# Mutating a nanobody against a SnoaL-like domain-containing protein

The binder, a nanobody, covers a surface of a SnoaL-like domain-containing protein where helices, strands and loops meet, and where hydrophobic side chains lie among charged ones.

Target sequence: MPDRDIVEAFAKRLENGDFVGAIEQFYMPDAATYENNAAPTVGRDKLADKERGVLAAFKQVTAVRLGSSLIDGDIVASRWKFSFTNAEGVTRTLEEVAWQTWRGNEIIEERFFYDPKQLGR

Starting nanobody: EVQLLESGGGEVQPGGSLRLSCAASGFSMVFARLHWYRQAPGKQREWVSTINFLGNTEYAESVKGRFTISRDNAKNTLYLQMSSLRAEDTAVYYCARTDEEDPDELVWGQGTLVTVKP

Here is the predicted structure of the unmutated complex.
């Protein structure tokens, strides 16, 4: 069961824009992440590399947590709004639920749930 | 004018590798949902792989583990790294993007031929 203070520290890291640092500090080396029902990204290093690619592509990426994180045993669920701004100043947003399984104070599995129309589909 | 131009096709032996490129012009790929499709002689065009602007990827079961889609937004280019090629992979490969106004429509490139020798 994760400590609420650690879950809050994770959320603060994202809200401060340090997405790669959050992956490196709070995810287990073999953590798996899923987008909806797609095949997972397996491994903290692969997830960090994917995130670096996203951050390099955009002028700005921001995250805002929508309300408090819900913690039930090893499960943490949070609503997030991400904003992606390109070099031309165009911004697209993504609202999603992050459903996480923690082992102690680290994330072992995470699934994002969202309406894919937000990604231009 | 929006254009997608594939390159990198050719002949290869079974078990070989090829990297296909798709250069985009007339639009920025940064927010685009990008695809590879292929069409074997006498067959219908079939989906191969998709990558969205967050770098999330999906693959047809027939290519999973052998093909890798990627994008380089700075070069405005989409890639398909193909490995462990089989005769069944022989096809014209097309890159495509989801239309900005109609998500059920695709904007197509001209195609590049990949031939895996028997």
């Amino acid at each position: 069961m994760p400590d609420r203070d650690i879950v809050e520290a994770f959320a603060k890291r994202l809200e401060n824009g340090d997405f790669v640092g959050a992956i490196e500090q709070f995810y287990m080396p073999d953590a798996a992440t899923y987008e909806n029902n797609a095949a997972p990204t397996v491994g903290r290093d692969k997830l960090a590399d994917k995130e670096r690619g996203v951050l390099a592509a955009f002028k700005q990426v921001t995250a805002v947590r929508l309300g408090s994180s819900l913690i039930d045993g090893d499960i943490v669920a949070s609503r997030w709004k991400f904003s992606f701004t390109n070099a031309e100043g165009v911004t697209r947003t993504l609202e999603e639920v992050a459903w996480q399984t923690w082992r102690g104070n680290e994330i072992i599995e995470e699934r994002f749930f969202y309406d894919p129309k937000q990604l231009g589909r | 004018e929006v254009q997608l131009l594939e390159s990198g096709g050719g002949e290869v032996q079974p078990g070989g590798s090829l990297r296909l490129s798709c250069a985009a012009s007339g639009f920025s790929m940064v927010f685009a949902r990008l695809h590879w499709y292929r069409q074997a002689p006498g067959k219908q065009r079939e989906w191969v792989s998709t990558i969205n602007f967050l770098g999330n990827t999906e693959y047809a079961e027939s290519v999973k583990g052998r093909f890798t889609i990627s994008r380089d937004n700075a070069k405005n280019t989409l890639y398909l790294q193909m490995s462990s090629l089989r005769a069944e992979d022989t096809a014209v490969y097309y890159c495509a993007r989801t239309d900005e106004e109609d998500p059920d429509e695709l904007v197509w490139g001209q195609g590049t031929l990949v031939t895996v020798k028997p």

Residues are numbered sequentially along each chain, not by an antibody scheme. All structures and binding effects here are inferred by computation rather than measured. Each step mutates the current lead, the best design so far, and is compared with it.

Step 1. Predicted binding after p.Phe31Gln deteriorates. In the binder's CDR1, Phe31 rests against target Phe58, Phe84, Asn86, Val90 and Arg92, with a backbone hydrogen bond to Arg92. The variant cannot be placed reliably, so its contacts are unknown, but a polar amide is probably a poor substitute for the ring in this largely hydrophobic patch.

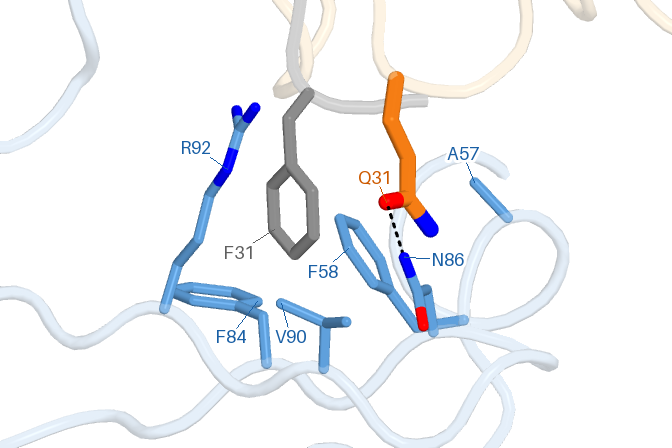
Binder mutation p.Phe31Gln, with the old side chain gray, the new one orange, and target Ala57, Phe58, Phe84, Asn86, Val90 and Arg92 blue. The close-ups each come from a single predicted structure, whose polar contacts are dashed; the text counts only contacts that most of the models share.

Step 2. The binder is altered by p.Gly55Leu, and its modelled grip tightens greatly. Gly55 in CDR2 only grazes target Lys50, whereas leucine lies against Gly53 and Val54 of a target helix. It probably helps by burying nonpolar surface that glycine cannot reach. This variant becomes the current lead.

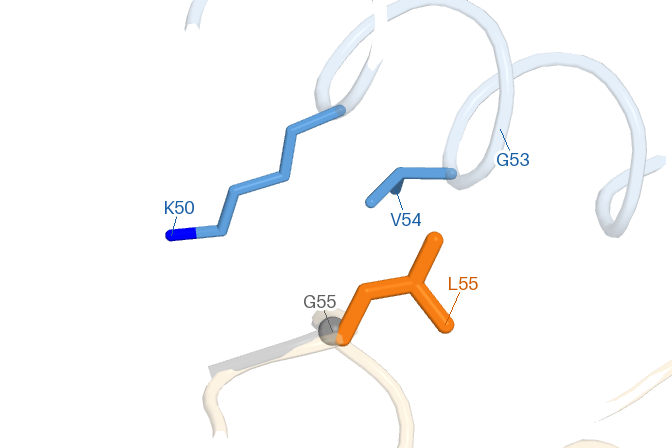
Mutation p.Gly55Leu beside target Lys50, Gly53 and Val54.

Step 3. The mutation p.Phe31Met is worth a look, because it is predicted to impair binding. Methionine keeps most of the ring's neighbours and makes a backbone hydrogen bond to target Arg92, but loses target Phe84. Hydrophobicity alone seems insufficient without the ring's breadth, and the binder keeps Phe31.

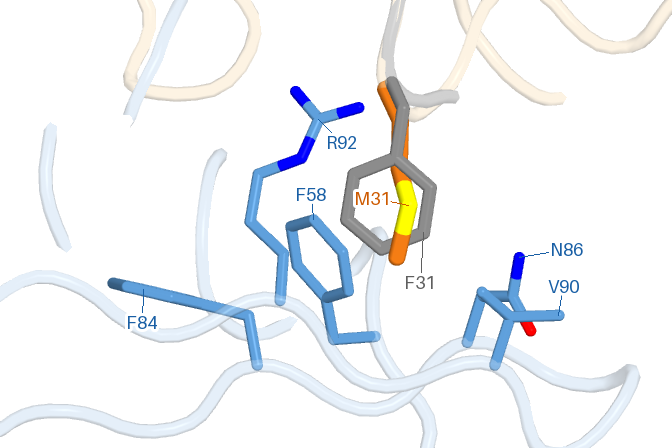
Mutation p.Phe31Met among target Phe58, Phe84, Asn86, Val90 and Arg92.

Step 4. The expected effect of p.Pro103Asp is that binding gets neither stronger nor weaker. Both residues at this CDR3 position touch target Arg121. Aspartate brings a complementary charge but forms no salt bridge, which may be why it adds nothing. Proline stays.

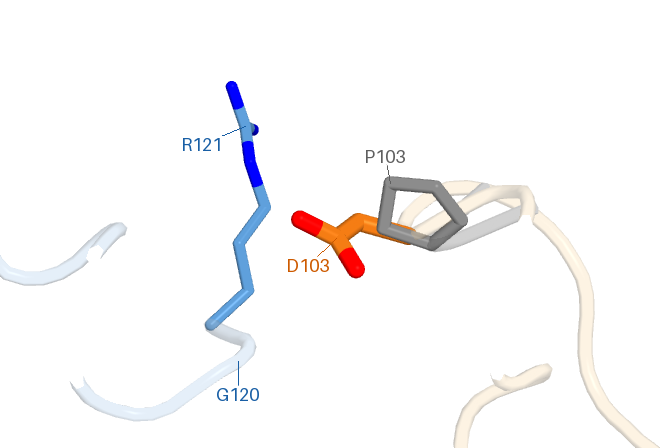
Mutation p.Pro103Asp near target Gly120 and Arg121.

Step 5. Set against the current lead, the p.Leu55Arg variant is predicted to bind worse. Arginine still covers target Gly53 and Val54 and also reaches Lys50. A positive charge beside that lysine, over a nonpolar patch, plausibly costs more than the added contact returns.

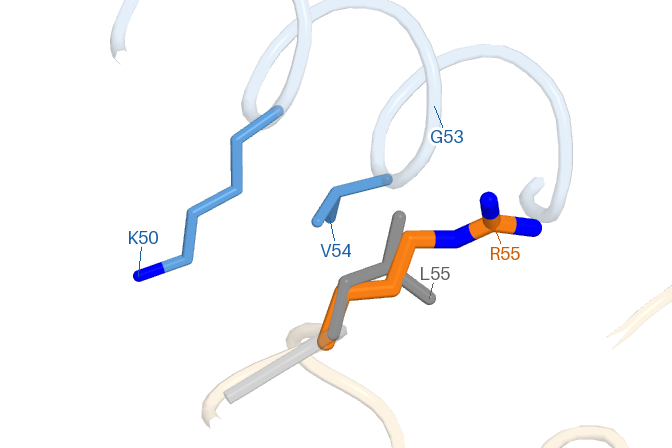
Mutation p.Leu55Arg beside target Lys50, Gly53 and Val54.

Step 6. Computed binding after p.Asn56Tyr deteriorates sharply. Asn56 in CDR2 touches target Glu35 and hydrogen-bonds to Lys50, while tyrosine touches both and bonds to Glu35 instead. Elsewhere, binder Phe31 loses target Val90 and binder Leu54 loses target Leu119, suggesting that the bulky ring fits only by disturbing the hydrophobic interface.

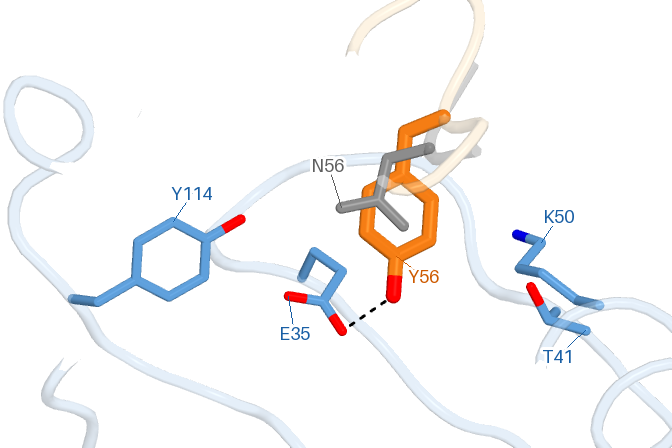
Mutation p.Asn56Tyr with target Glu35, Thr41, Lys50 and Tyr114.

Step 7. The binder receives p.Arg33Tyr, and its predicted grip stays about as it was. Arg33 in CDR1 sits close to target Arg121, another positive charge. Tyrosine removes that pairing and contacts target Leu119, Gly120 and Arg121. The contacts do not explain why no gain follows, and the mutation is not kept.

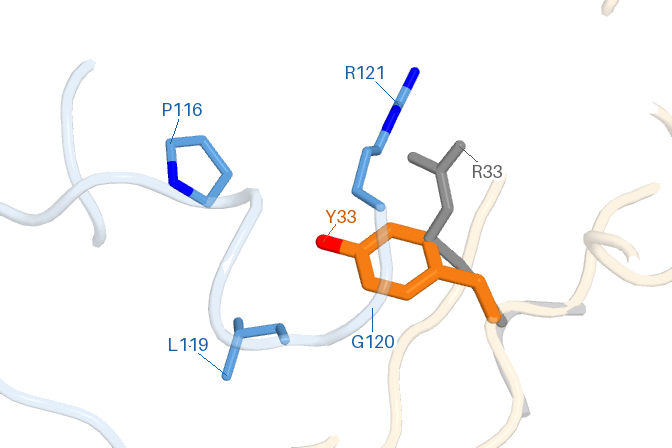
Mutation p.Arg33Tyr near target Pro116, Leu119, Gly120 and Arg121.

Step 8. The mutation p.Leu54Asp deserves attention, because it severely impairs modelled binding. Leu54 in CDR2 nestles against target Phe84 and Leu119. No dependable bound arrangement emerges with aspartate, probably because a short, charged side chain loses that packing and is costly to withdraw from water.

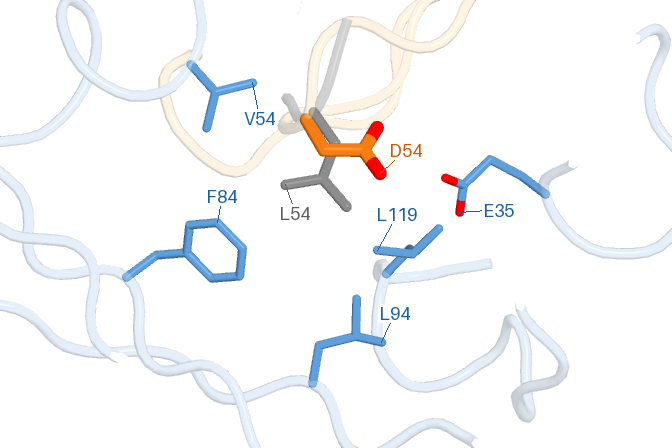
Mutation p.Leu54Asp among target Glu35, Val54, Phe84, Leu94 and Leu119.

Step 9. The predicted effect of p.Phe53Pro + p.Leu54Glu is that binding gets much weaker. In the current lead, CDR2's Phe53 contacts target Phe58, Phe84, Arg92 and Leu119, sharing Phe84 and Leu119 with binder Leu54. The variant's placement is uncertain. Proline removes a ring and constrains the backbone, while glutamate brings charge to a nonpolar site, but their effects cannot be separated.

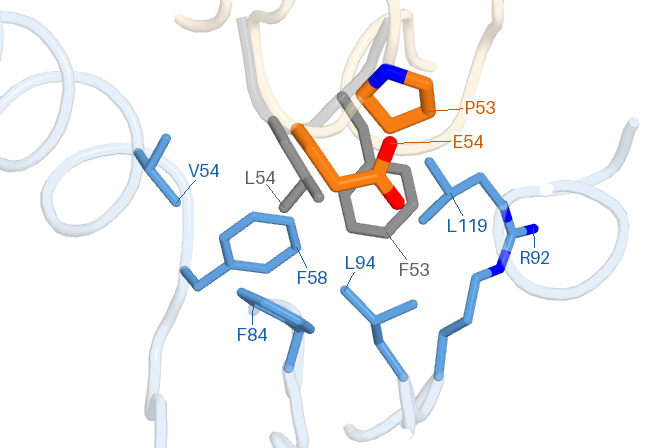
Mutations p.Phe53Pro + p.Leu54Glu laid onto the earlier design's pose, with target Val54, Phe58, Phe84, Arg92, Leu94 and Leu119.

Step 10. Compared with the current lead, the p.Asn56Val variant is judged about equivalent in computed binding. Valine keeps the contact with target Glu35 but gives up the hydrogen bond to Lys50. That bond thus seems dispensable, pointing to bulk as tyrosine's problem in step 6. Asparagine stays.

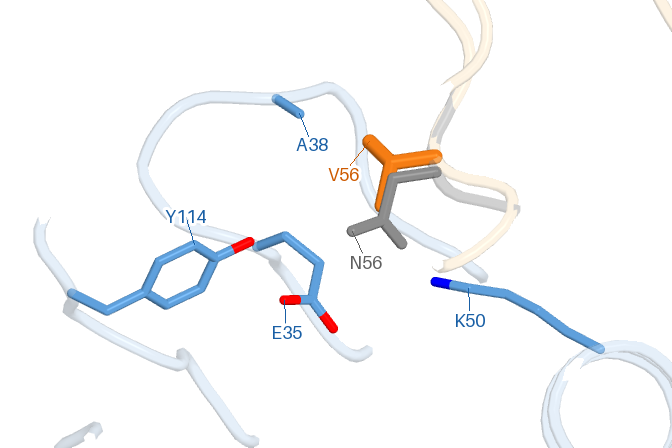
Mutation p.Asn56Val with target Glu35, Ala38, Lys50 and Tyr114.

Step 11. Predicted binding after p.Arg33Leu + p.Phe53Met improves. Binder Leu33 touches target Arg121 without arginine's like charge. Binder Met53 retains target Phe58, Phe84 and Leu119 but lets go of Arg92. Reduced repulsion, a more flexible hydrophobic side chain, or both could be responsible, since neither mutation is tested alone. Both enter the current lead.

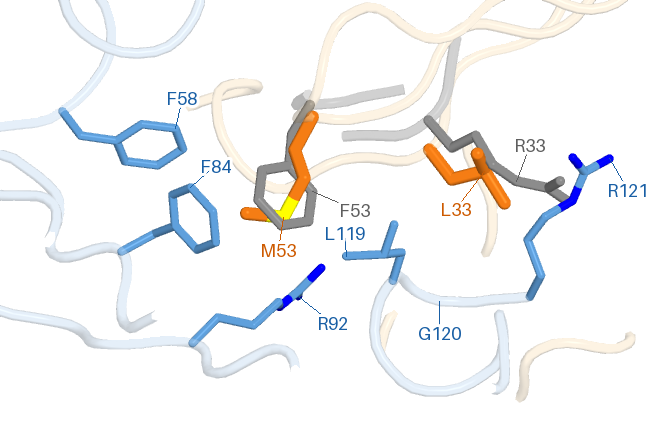
Mutations p.Arg33Leu + p.Phe53Met with target Phe58, Phe84, Arg92, Leu119, Gly120 and Arg121.

Step 12. The binder is altered by p.Leu33Trp, leaving its modelled grip much the same. Tryptophan keeps target Arg121, leans on target Leu119 and hydrogen-bonds to that residue's backbone. As with tyrosine here, added contacts bring no clear benefit, and leucine stays.

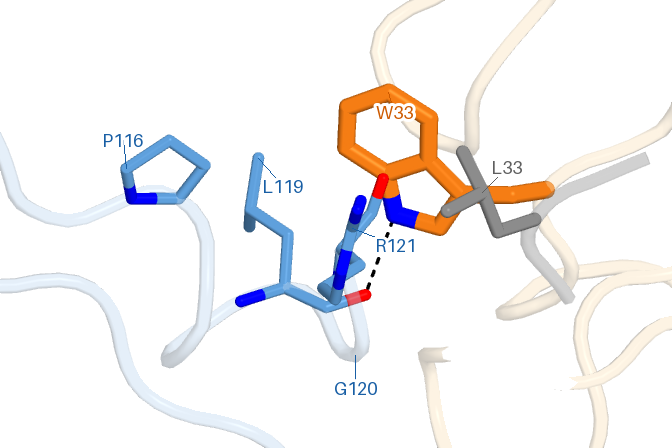
Mutation p.Leu33Trp near target Pro116, Leu119, Gly120 and Arg121.

Step 13. The mutation p.Asn52Asp merits a look, because it is predicted to improve binding. Asn52 in CDR2 only brushes target Leu119, whereas aspartate meets target Arg121 in a salt bridge. The two side chains are nearly the same size, so the well-placed charge is the likely cause. This variant becomes the current lead.

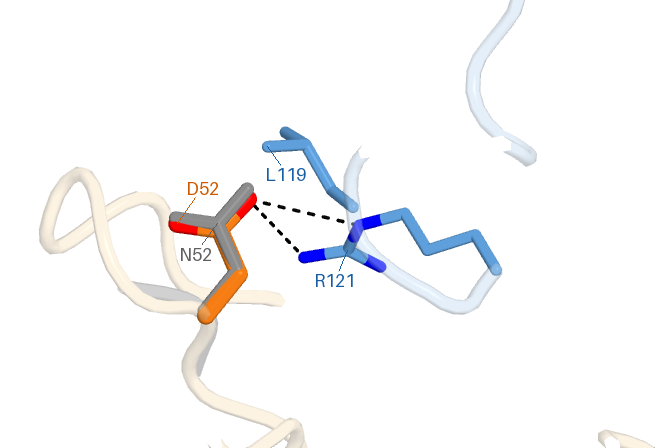
Mutation p.Asn52Asp beside target Leu119 and Arg121.

Step 14. The expected effect of p.Glu58Gln is little change in binding. Binder Glu58 in CDR2 also forms a salt bridge with target Arg121, which glutamine replaces with a hydrogen bond. A neutral partner may suffice because binder Asp52 already offsets the charge. Glutamate is retained.

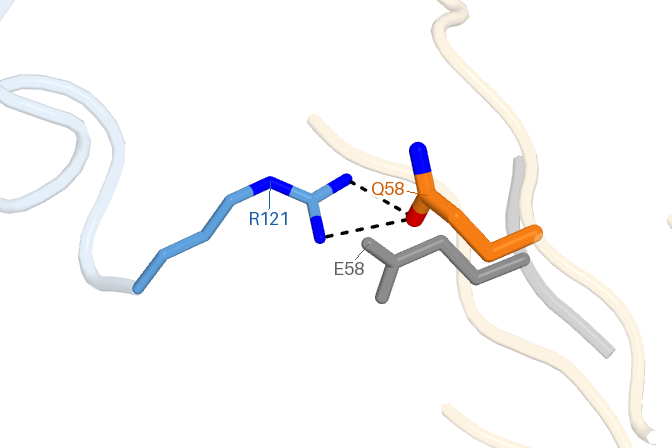
Mutation p.Glu58Gln beside target Arg121.

Step 15. Weighed against the current lead, the p.Leu55Thr variant is predicted to bind worse. Binder Leu55 now spans target Lys50, Gly53 and Val54, while threonine hardly reaches Lys50. It appears too short to cover the helix.

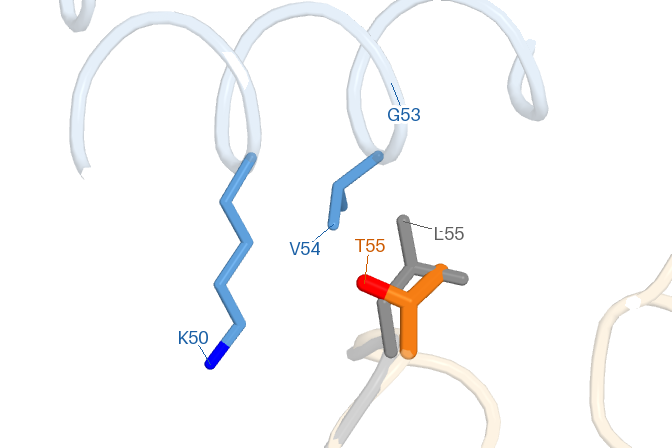
Mutation p.Leu55Thr beside target Lys50, Gly53 and Val54.

Step 16. Modelled binding after p.Leu55Asp deteriorates. Aspartate gives up target Gly53 and Val54 and only skims Lys50, with no salt bridge despite its opposite charge. Binder framework residue Asn73 also loses target Ala57. Lost packing on the helix is again the probable cause, and leucine stays.

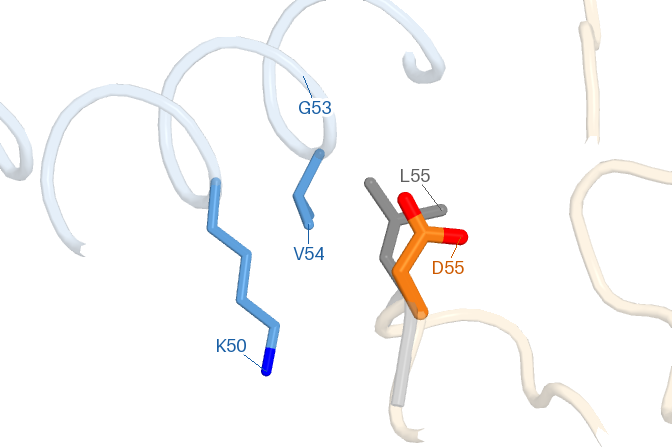
Mutation p.Leu55Asp beside target Lys50, Gly53 and Val54.

The best design overall is the one from step 13, carrying p.Arg33Leu + p.Asn52Asp + p.Phe53Met + p.Gly55Leu. It is predicted to bind far better than the start, and its interface is modelled with confidence.

Final nanobody: EVQLLESGGGEVQPGGSLRLSCAASGFSMVFALLHWYRQAPGKQREWVSTIDMLLNTEYAESVKGRFTISRDNAKNTLYLQMSSLRAEDTAVYYCARTDEEDPDELVWGQGTLVTVKP

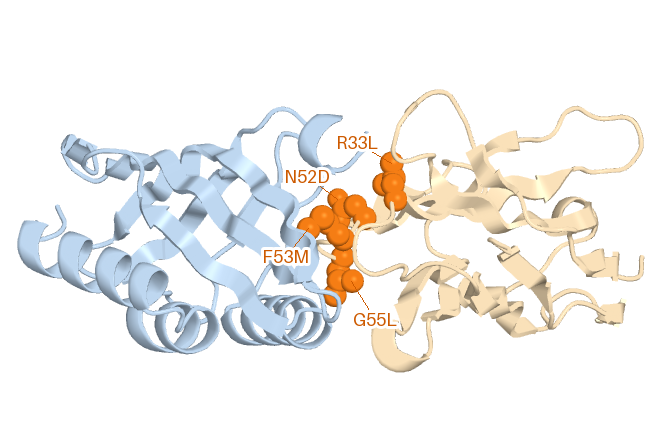
The whole final complex, with the target pale blue, the binder pale orange, and side chains that differ from the start as orange spheres.

Against this target, the predictions favor a hydrophobic centre built from CDR1 and CDR2. Binder position 31 prefers phenylalanine, set against target Phe58, Phe84 and Val90. Position 54 prefers leucine against target Phe84 and Leu119, and position 53 accommodates methionine or phenylalanine alongside it. Position 55, the source of the largest predicted gain, favors a nonpolar side chain such as leucine, long enough to cover target Gly53 and Val54.

Around that centre, they favor aspartate at binder position 52, paired with target Arg121. Binder Glu100 also forms a salt bridge with target Arg92 in the final model, though its contribution is untested. There is more latitude at binder positions 33, 58 and 103, and position 56 accepts compact asparagine or valine. The predictions argue against glutamine or methionine at 31, aspartate at 54, proline at 53 combined with glutamate at 54, short or charged residues at 55, and a ring as bulky as tyrosine at 56.